Nanobody mutations against the murein endopeptidase MepS

The target is murein DD-endopeptidase MepS/murein LD-carboxypeptidase: MTPEQSKIVLIARSWIGTPYVHQASTKGAGSDCLGLVRGVWRELFGQEPEQVPAYSMDWSEPQGEERMMSAACRHLIEARDGAIEAGDVLLFRMRQGAVAKHVGIVTEAENARFVHAYSGHGVVESRLSLPWAKRLVTRFKFPVEGS

The starting nanobody, numbered sequentially along its chain, is: EVQLVESGGGVVQPGGSLRLSCAASGFTVSSAAMYWYRQAAGIERELIASISIQGTTNYVDSVKGRFTISRDNSENTMYLQMNSLRAEDTGLYYCAKNSLYPGWGGRYRRRAKDVWGQGTLVTVSS

Predicted structure:
Amino acid sequence: MTPEQSKIVLIARSWIGTPYVHQASTKGAGSDCLGLVRGVWRELFGQEPEQVPAYSMDWSEPQGEERMMSAACRHLIEARDGAIEAGDVLLFRMRQGAVAKHVGIVTEAENARFVHAYSGHGVVESRLSLPWAKRLVTRFKFPVEGS
Amino acid sequence: EVQLVESGGGVVQPGGSLRLSCAASGFTVSSAAMYWYRQAAGIERELIASISIQGTTNYVDSVKGRFTISRDNSENTMYLQMNSLRAEDTGLYYCAKNSLYPGWGGRYRRRAKDVWGQGTLVTVSS
Repeated sequence: MTPEQSKIVLIARSWIGTPYVHQASTKGAGSDCLGLVRGVWRELFGQEPEQVPAYSMDWSEPQGEERMMSAACRHLIEARDGAIEAGDVLLFRMRQGAVAKHVGIVTEAENARFVHAYSGHGVVESRLSLPWAKRLVTRFKFPVEGS
Repeated sequence: EVQLVESGGGVVQPGGSLRLSCAASGFTVSSAAMYWYRQAAGIERELIASISIQGTTNYVDSVKGRFTISRDNSENTMYLQMNSLRAEDTGLYYCAKNSLYPGWGGRYRRRAKDVWGQGTLVTVSS
């Protein structure tokens, strides 16, 4: 792991145990999956780049607009090819035809582990099992170096 | 202009305590995320603790419960309180300041390396 990857992993794991709260982003008190990524961003960079994606996130959006994907493309570096790396942000589509609304952060590349806020469980570390891997749309990197 | 100077290292027996200081100049310690790393001989530097701009602290498992990171804005200094020291804690301890800034679009992104101190040696031996 690079020093930058180590920072991301350390911060992401510190959120484990945070209760699931829709549209929240407060370590220990409440978070949803986007709230986790926003929290890691704030601890890395001190502030968020924009506020609109968090306010616009609606799991029942009638138009099927890919708002989470679009926000990720604006602020993260998409990396479709290559092996997963620690610190990568994984984007999932929870069922065929649905808007991609779930994200997680890779903590161990070799063991394919990631941290995410999962409804009914809060922030937990999971393996990228076959069911999760089937749902993977793409991955992103935080803009910490080399870009 | 930006400088970090570590101090407080020394020789201590297992189970002992030390407090390391990271004196900052050229910026305010609360204005950037800051980090403690350690480096044992022949090994790459290991991130062990962080404090965010908001004051949130994080630790790796090997030091959690034994080490406490803090900062004092009036002294412009970050600290690492190390308790229950073990032989494996021996190494050179560095503080670092985060200097990476994302921008609006690629054109405004500023890329810079972290600022590091020179390190302070901690030796835990009987």

All structures and outcomes here are computed by a structural model, so treat them as plausible predictions that no measurement has checked.

The binder with Thr56Lys, in CDR2, is predicted to be a weaker hit than the starting design, which remains the parent sequence. A short hydroxyl-bearing side chain becomes long and positively charged, but neither version can be placed reliably on the target, so there are no contacts to explain the drop.

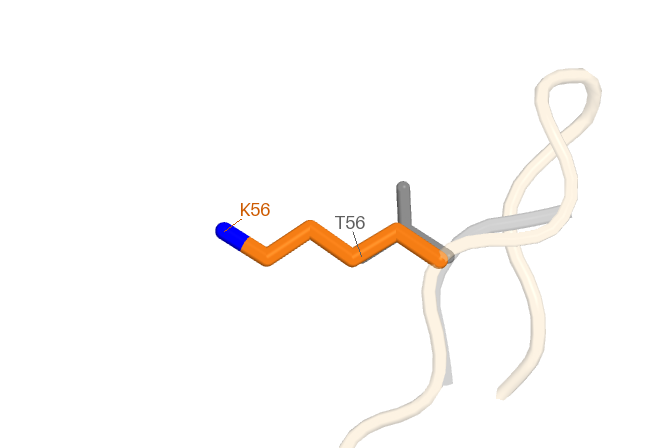
Thr56Lys with the old binder laid onto the new pose, the old side chain gray and the new one orange; target residues, blue in close-ups, are too distant to be drawn here. Only one of the repeated predictions is pictured each time, with dashes for its possible hydrogen bonds; the text goes by what most predictions agree on, which may be fewer bonds.

With Asn98Leu and Arg111Tyr, both in CDR3, the modelled association with the target seems to deteriorate. The pair makes the loop more hydrophobic and removes a positive charge. The binding mode is uncertain before and after, and the effects of the two mutations cannot be separated. Neither is kept.

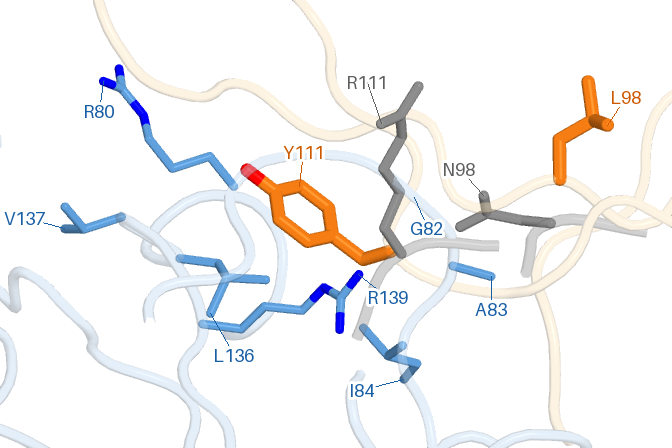
Asn98Leu and Arg111Tyr with the old binder laid onto the new pose, near target Arg80, Ile84, Leu136, Val137 and Arg139.

The variant combining Ser52Lys in CDR2 with Arg109Ser in CDR3 shows reduced predicted binding. It effectively moves a positive charge from one loop to another. The model still cannot settle on a placement, so the cause is unclear and the parent sequence stays as it is.

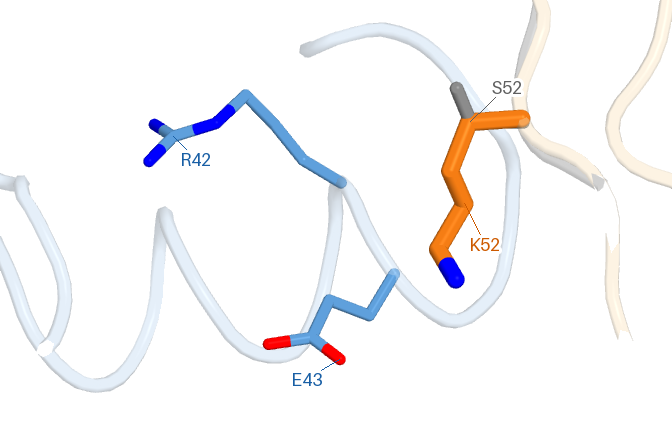
Ser52Lys with the old binder laid onto the new pose, beside target Arg42 and Glu43.

The binder with Ile53Pro, in CDR2, is predicted to be a stronger hit than the parent sequence. Where the isoleucine version has no dependable placement, this one takes up a defined position, with Pro53 resting against target Gly46. Glycine has no side chain, so a compact ring can come close to its backbone. Proline also restricts the binder's own backbone and may hold CDR2 in a suitable shape. Ile53Pro is carried forward.

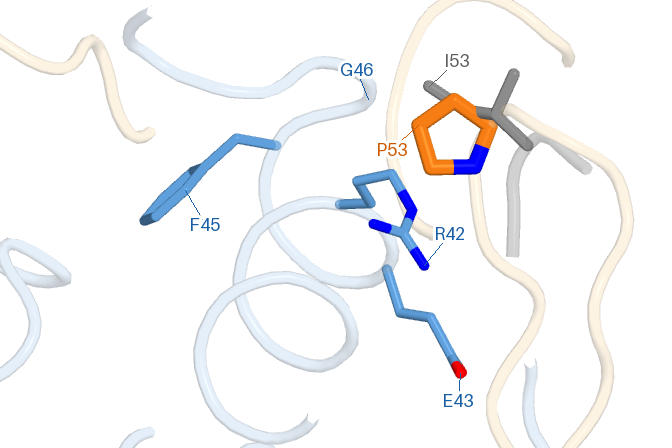
Ile53Pro with target Arg42, Glu43, Phe45 and Gly46.

With Asn98Leu alone, the predicted association seems to deteriorate sharply. In the parent sequence, Asn98 of CDR3 hydrogen-bonds to target Lys7 and to the backbone of target Leu44. Leucine is similar in size, but its side chain can neither donate nor accept a hydrogen bond, which probably explains why the complex becomes uncertain. Asn98 stays.

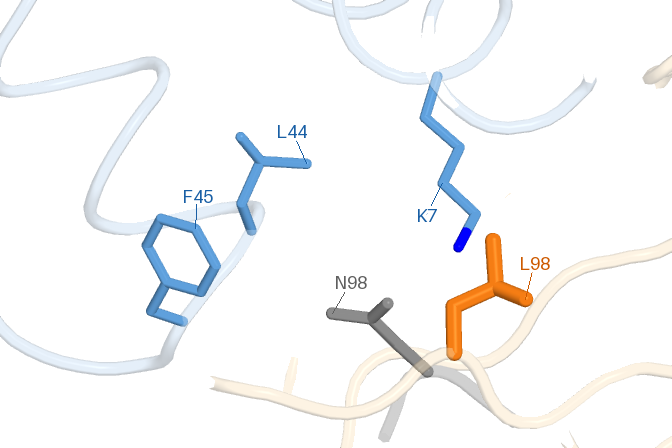
Asn98Leu laid onto the earlier design's pose, with target Lys7, Leu44 and Phe45.

The Ala33Tyr variant, changed in CDR1, shows greatly reduced binding in the model. Ala33 only grazes target Glu43 and Leu44, and with tyrosine the binder loses its defined position. A light contact need not mean there is room to spare: the ring is probably too large to fit against this target helix.

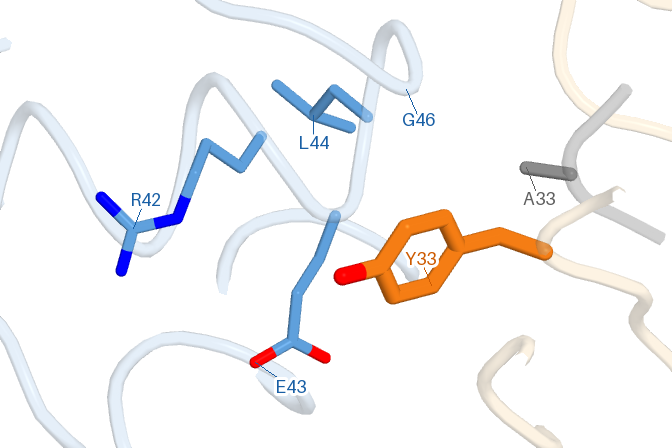
Ala33Tyr with target Arg42, Glu43, Leu44 and Gly46.

The binder with Gln54Arg in CDR2 and Arg111Tyr in CDR3 is predicted to be a far weaker hit than the parent sequence. Beforehand, Gln54 hydrogen-bonds to the backbone of target Gly46, while Arg111 brushes target Val144 and Glu145. Afterwards no trustworthy complex emerges. The longer arginine may spoil the backbone bond, or tyrosine may suit the acidic neighbour less well, but this variant cannot tell us which. Both are dropped.

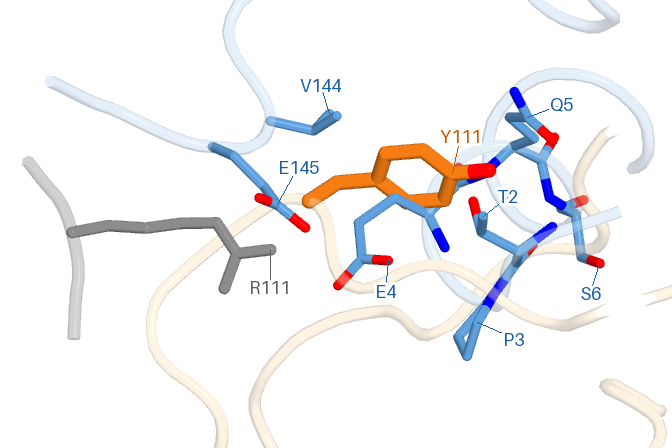
Arg111Tyr laid onto the earlier design's pose, with target residues including Pro3, Glu4, Val144 and Glu145.

With Pro53Arg, the computed association seems to deteriorate badly. Proline's contact with target Gly46 gives way to an unresolved binding mode. Both hydrophobic isoleucine and charged arginine fare worse here, which suggests that proline's compact shape or backbone constraint is what matters. Pro53 is retained.

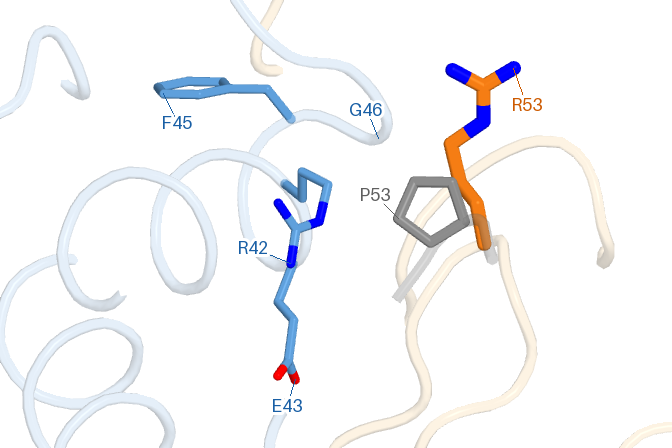
Pro53Arg with target Arg42, Glu43, Phe45 and Gly46.

The Arg111Pro variant shows reduced predicted binding and is set aside. Arg111 makes only glancing contact with target Val144 and Glu145, yet the proline version cannot be positioned with any certainty. Such slight contacts hardly explain the loss. Proline may distort this stretch of CDR3, or the positive charge may be useful near the glutamate.

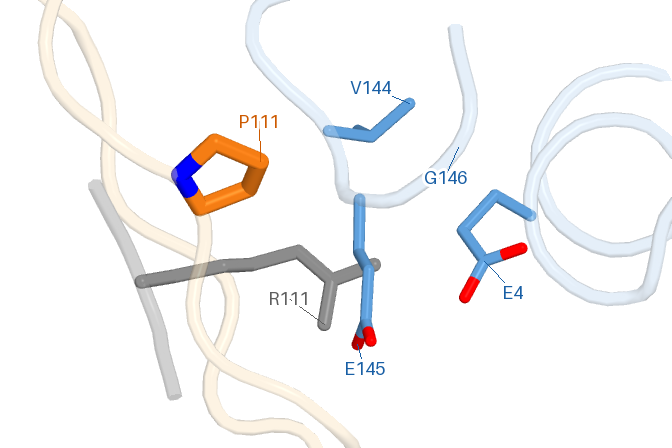
Arg111Pro with target Glu4, Val144, Glu145 and Gly146.

The binder with Asp114Asn, near the end of CDR3, is predicted to be a far stronger hit than the parent sequence. Asp114 forms a salt bridge with target Lys7 but also sits close to the negative charge of target Glu4. Neutral Asn114 still engages that lysine through a hydrogen bond, and its backbone hydrogen-bonds to the glutamate. Elsewhere, binder Arg109 gains a hydrogen bond to the backbone of target Arg74. Relieving the repulsion while keeping a polar group of the same shape appears to be worth more than the salt bridge. Asp114Asn joins Ile53Pro in the parent sequence.

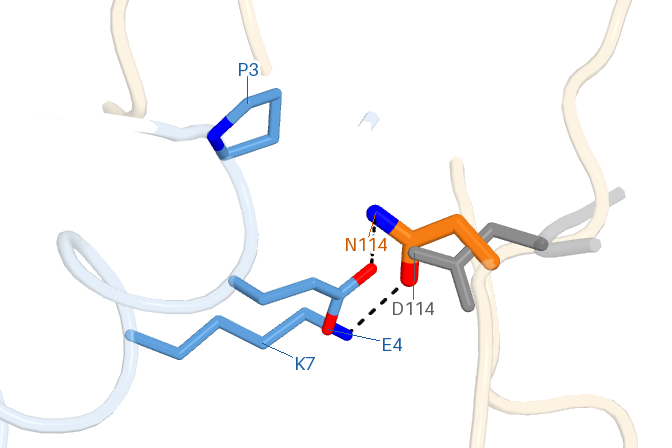
Asp114Asn with target Pro3, Glu4 and Lys7.

With Asn114His, the modelled association seems to deteriorate steeply. The arrangement in which Asn114 bonds to target Glu4 and Lys7 is no longer recovered reliably. Histidine is also polar and mostly neutral, so avoiding a negative charge is apparently not enough. Its bulkier ring probably cannot reproduce the amide's geometry, and Asn114 stays.

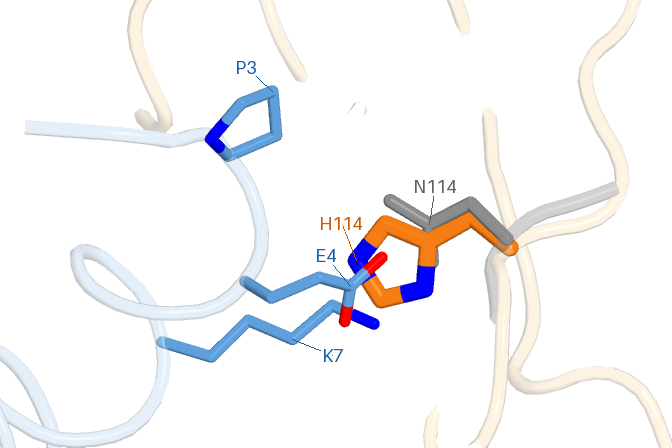
Asn114His laid onto the earlier design's pose, with target Pro3, Glu4 and Lys7.

The Ser50Tyr variant, in CDR2, shows greatly reduced predicted binding. Ser50 just reaches target Leu10, whereas tyrosine lies against target Leu10 and Ile11 and hydrogen-bonds to target Ser14, Lys27 and Glu43. Binder Val60 also comes to rest on that leucine. In exchange, binder Ala33 loses contact with target Leu44, binder Thr56 leaves target Glu43, and binder Asn58 loses its hydrogen bond to target Lys27. The ring seems to win its contacts by displacing its neighbours, so always check the rest of the interface when judging a mutation. Ser50 is kept.

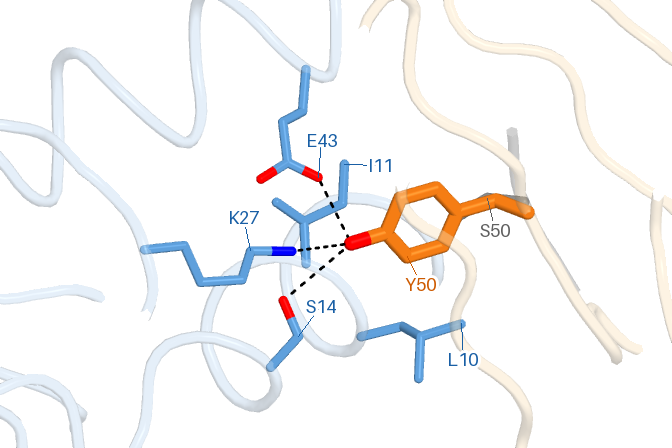
Ser50Tyr with target Leu10, Ile11, Ser14, Lys27 and Glu43.

The binder with Arg107Asn, in CDR3, is predicted to be a comparable hit to the parent sequence. Neither side chain touches the target consistently. Nearby, binder Arg109 loses its hydrogen bonds to the backbone of target Arg74 and His75, along with its packing against the histidine, which suggests these contacts contribute little. The mutation is not carried forward.

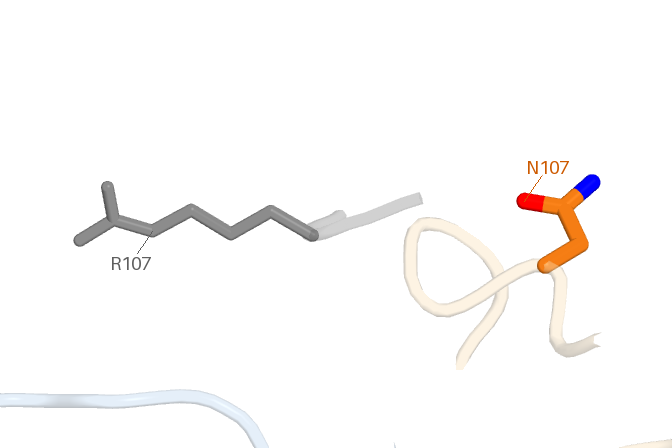
Arg107Asn with the old binder laid onto the new pose and no target residue near enough to be drawn.

With Trp104Pro and Ala112Leu, both in CDR3, the predicted association seems to improve. Trp104 lies against target Pro49 and His75, while Pro104 has no lasting contact. Ala112 makes backbone-to-backbone hydrogen bonds with target Pro143 and Glu145; Leu112 keeps them and also tucks its side chain against target Leu44, Phe45 and Val144. Binder Lys113 gains a salt bridge with target Glu145, although binder Ala33 leaves target Leu44 and binder Arg109 loses its bonds to the backbone of target Arg74 and His75. Covering a hydrophobic patch with leucine is an appealing explanation, but the proline could also help by reshaping the loop, so the credit belongs to the pair. Both enter the parent sequence.

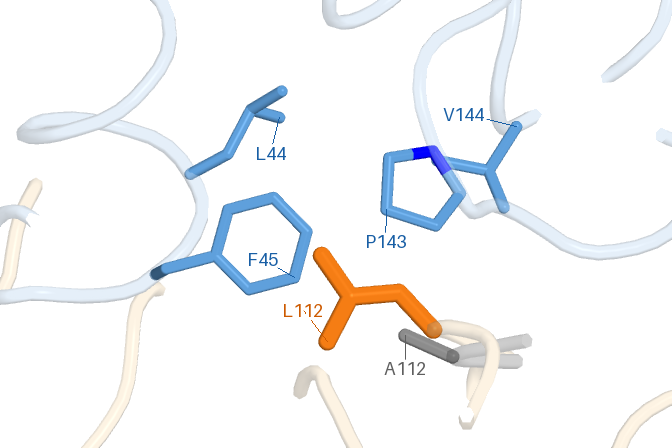
Ala112Leu with target Leu44, Phe45, Pro143 and Val144.

The Leu112Gly variant shows greatly reduced binding in the model and has no well-defined position on the target. Glycine removes the side chain that covers target Leu44, Phe45 and Val144, and its flexibility may loosen the backbone pairing with target Pro143 and Glu145. This supports keeping Leu112. Since glycine is not a return to alanine, it does not tell us how much of the previous gain comes from leucine.

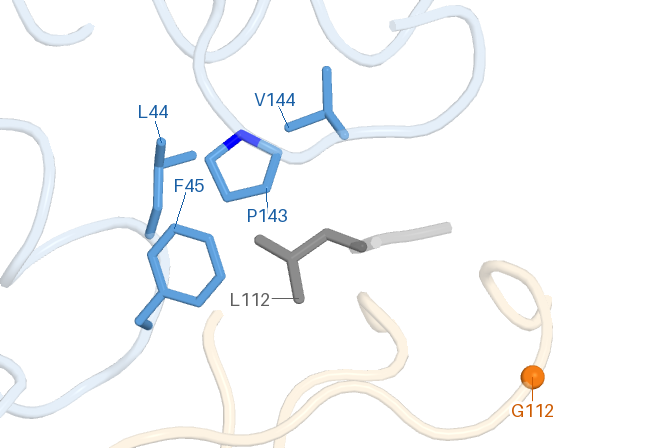
Leu112Gly laid onto the earlier design's pose, with target Leu44, Phe45, Pro143 and Val144.

The binder with Asn98Tyr is predicted to be a much weaker hit than the parent sequence. Asn98 links target Lys7 and the backbone of target Leu44, and with tyrosine the placement becomes unreliable. Tyrosine can hydrogen-bond, but its hydroxyl sits much farther out, on a bulky ring. Together with the leucine result, this suggests the site needs a side chain that is both short and polar. Asn98 remains.

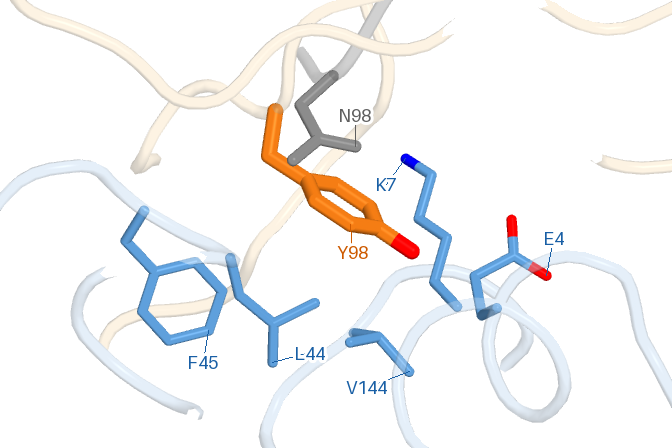
Asn98Tyr with target Glu4, Lys7, Leu44, Phe45 and Val144.

With Ser50Thr, the modelled association seems to hold. Threonine, like serine, only skims target Leu10. Binder Val60 gains contact with that leucine, and binder Arg109 bonds to the backbone of target Arg74 and leans on target Pro143, while binder Arg111 loses contact with target Ile77. Position 50 apparently has room for an extra methyl group, though not for tyrosine's ring. With no clear gain, the parent sequence keeps serine.

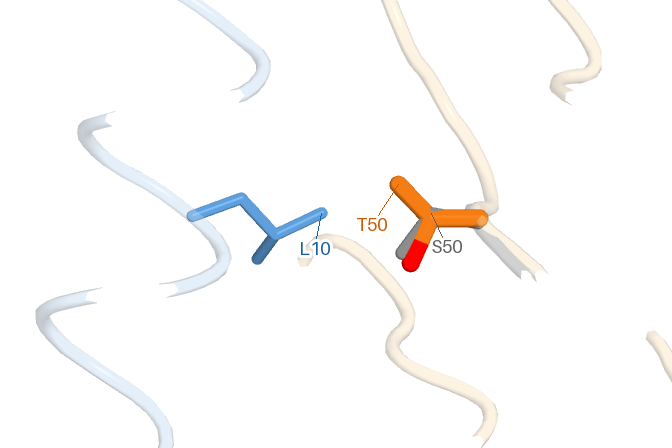
Ser50Thr with target Leu10.

The best design overall carries Ile53Pro, Trp104Pro, Ala112Leu and Asp114Asn. It is predicted to bind far better than the starting nanobody, and its interface is modelled with confidence.

Its sequence is: EVQLVESGGGVVQPGGSLRLSCAASGFTVSSAAMYWYRQAAGIERELIASISPQGTTNYVDSVKGRFTISRDNSENTMYLQMNSLRAEDTGLYYCAKNSLYPGPGGRYRRRLKNVWGQGTLVTVSS

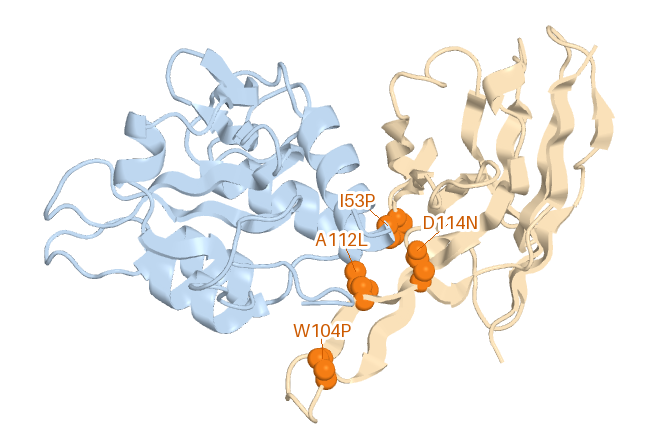
The whole final complex, with the target pale blue, the binder pale orange and the side chains that differ from the start shown as orange spheres.

For this target, the predictions favor a CDR3 that combines hydrophobic cover with short, neutral hydrogen-bonding groups. Binder Leu112 covers target Leu44, Phe45 and Val144 while pairing its backbone with the target's C-terminal loop, and binder Leu100 adds contact with target Phe45. Binder Asn98 and Asn114 both engage target Lys7, and asparagine beats every alternative tried at either position. Binder Lys113 supplies a positive charge for target Glu145. In the final model, binder Arg111 lies along target Ile77, Pro143 and Val144 and bonds to target Ser147, while binder Arg109 reaches the backbone of target Cys73 and Leu76, though its partners shift between variants.

In CDR2, the predictions favor proline at position 53 against target Gly46, beside binder Gln54, which bonds to that glycine's backbone. Small polar residues line the rest of the loop: binder Ser52 and Thr56 rest on target Glu43, and binder Asn58 bonds to target Ser14, Lys27 and Glu43. Binder Tyr35, Tyr37, Leu47 and Trp116 offer aromatic and aliphatic surface to the target's N-terminal helix, although no variant tests them.

The predictions argue against bulky rings at binder positions 33, 50, 98 and 114, a hydrophobic replacement for Asn98, a negative charge beside target Glu4, proline at 111 and glycine at 112. They favor adding bulk only where it fits without pushing the neighbouring contacts apart.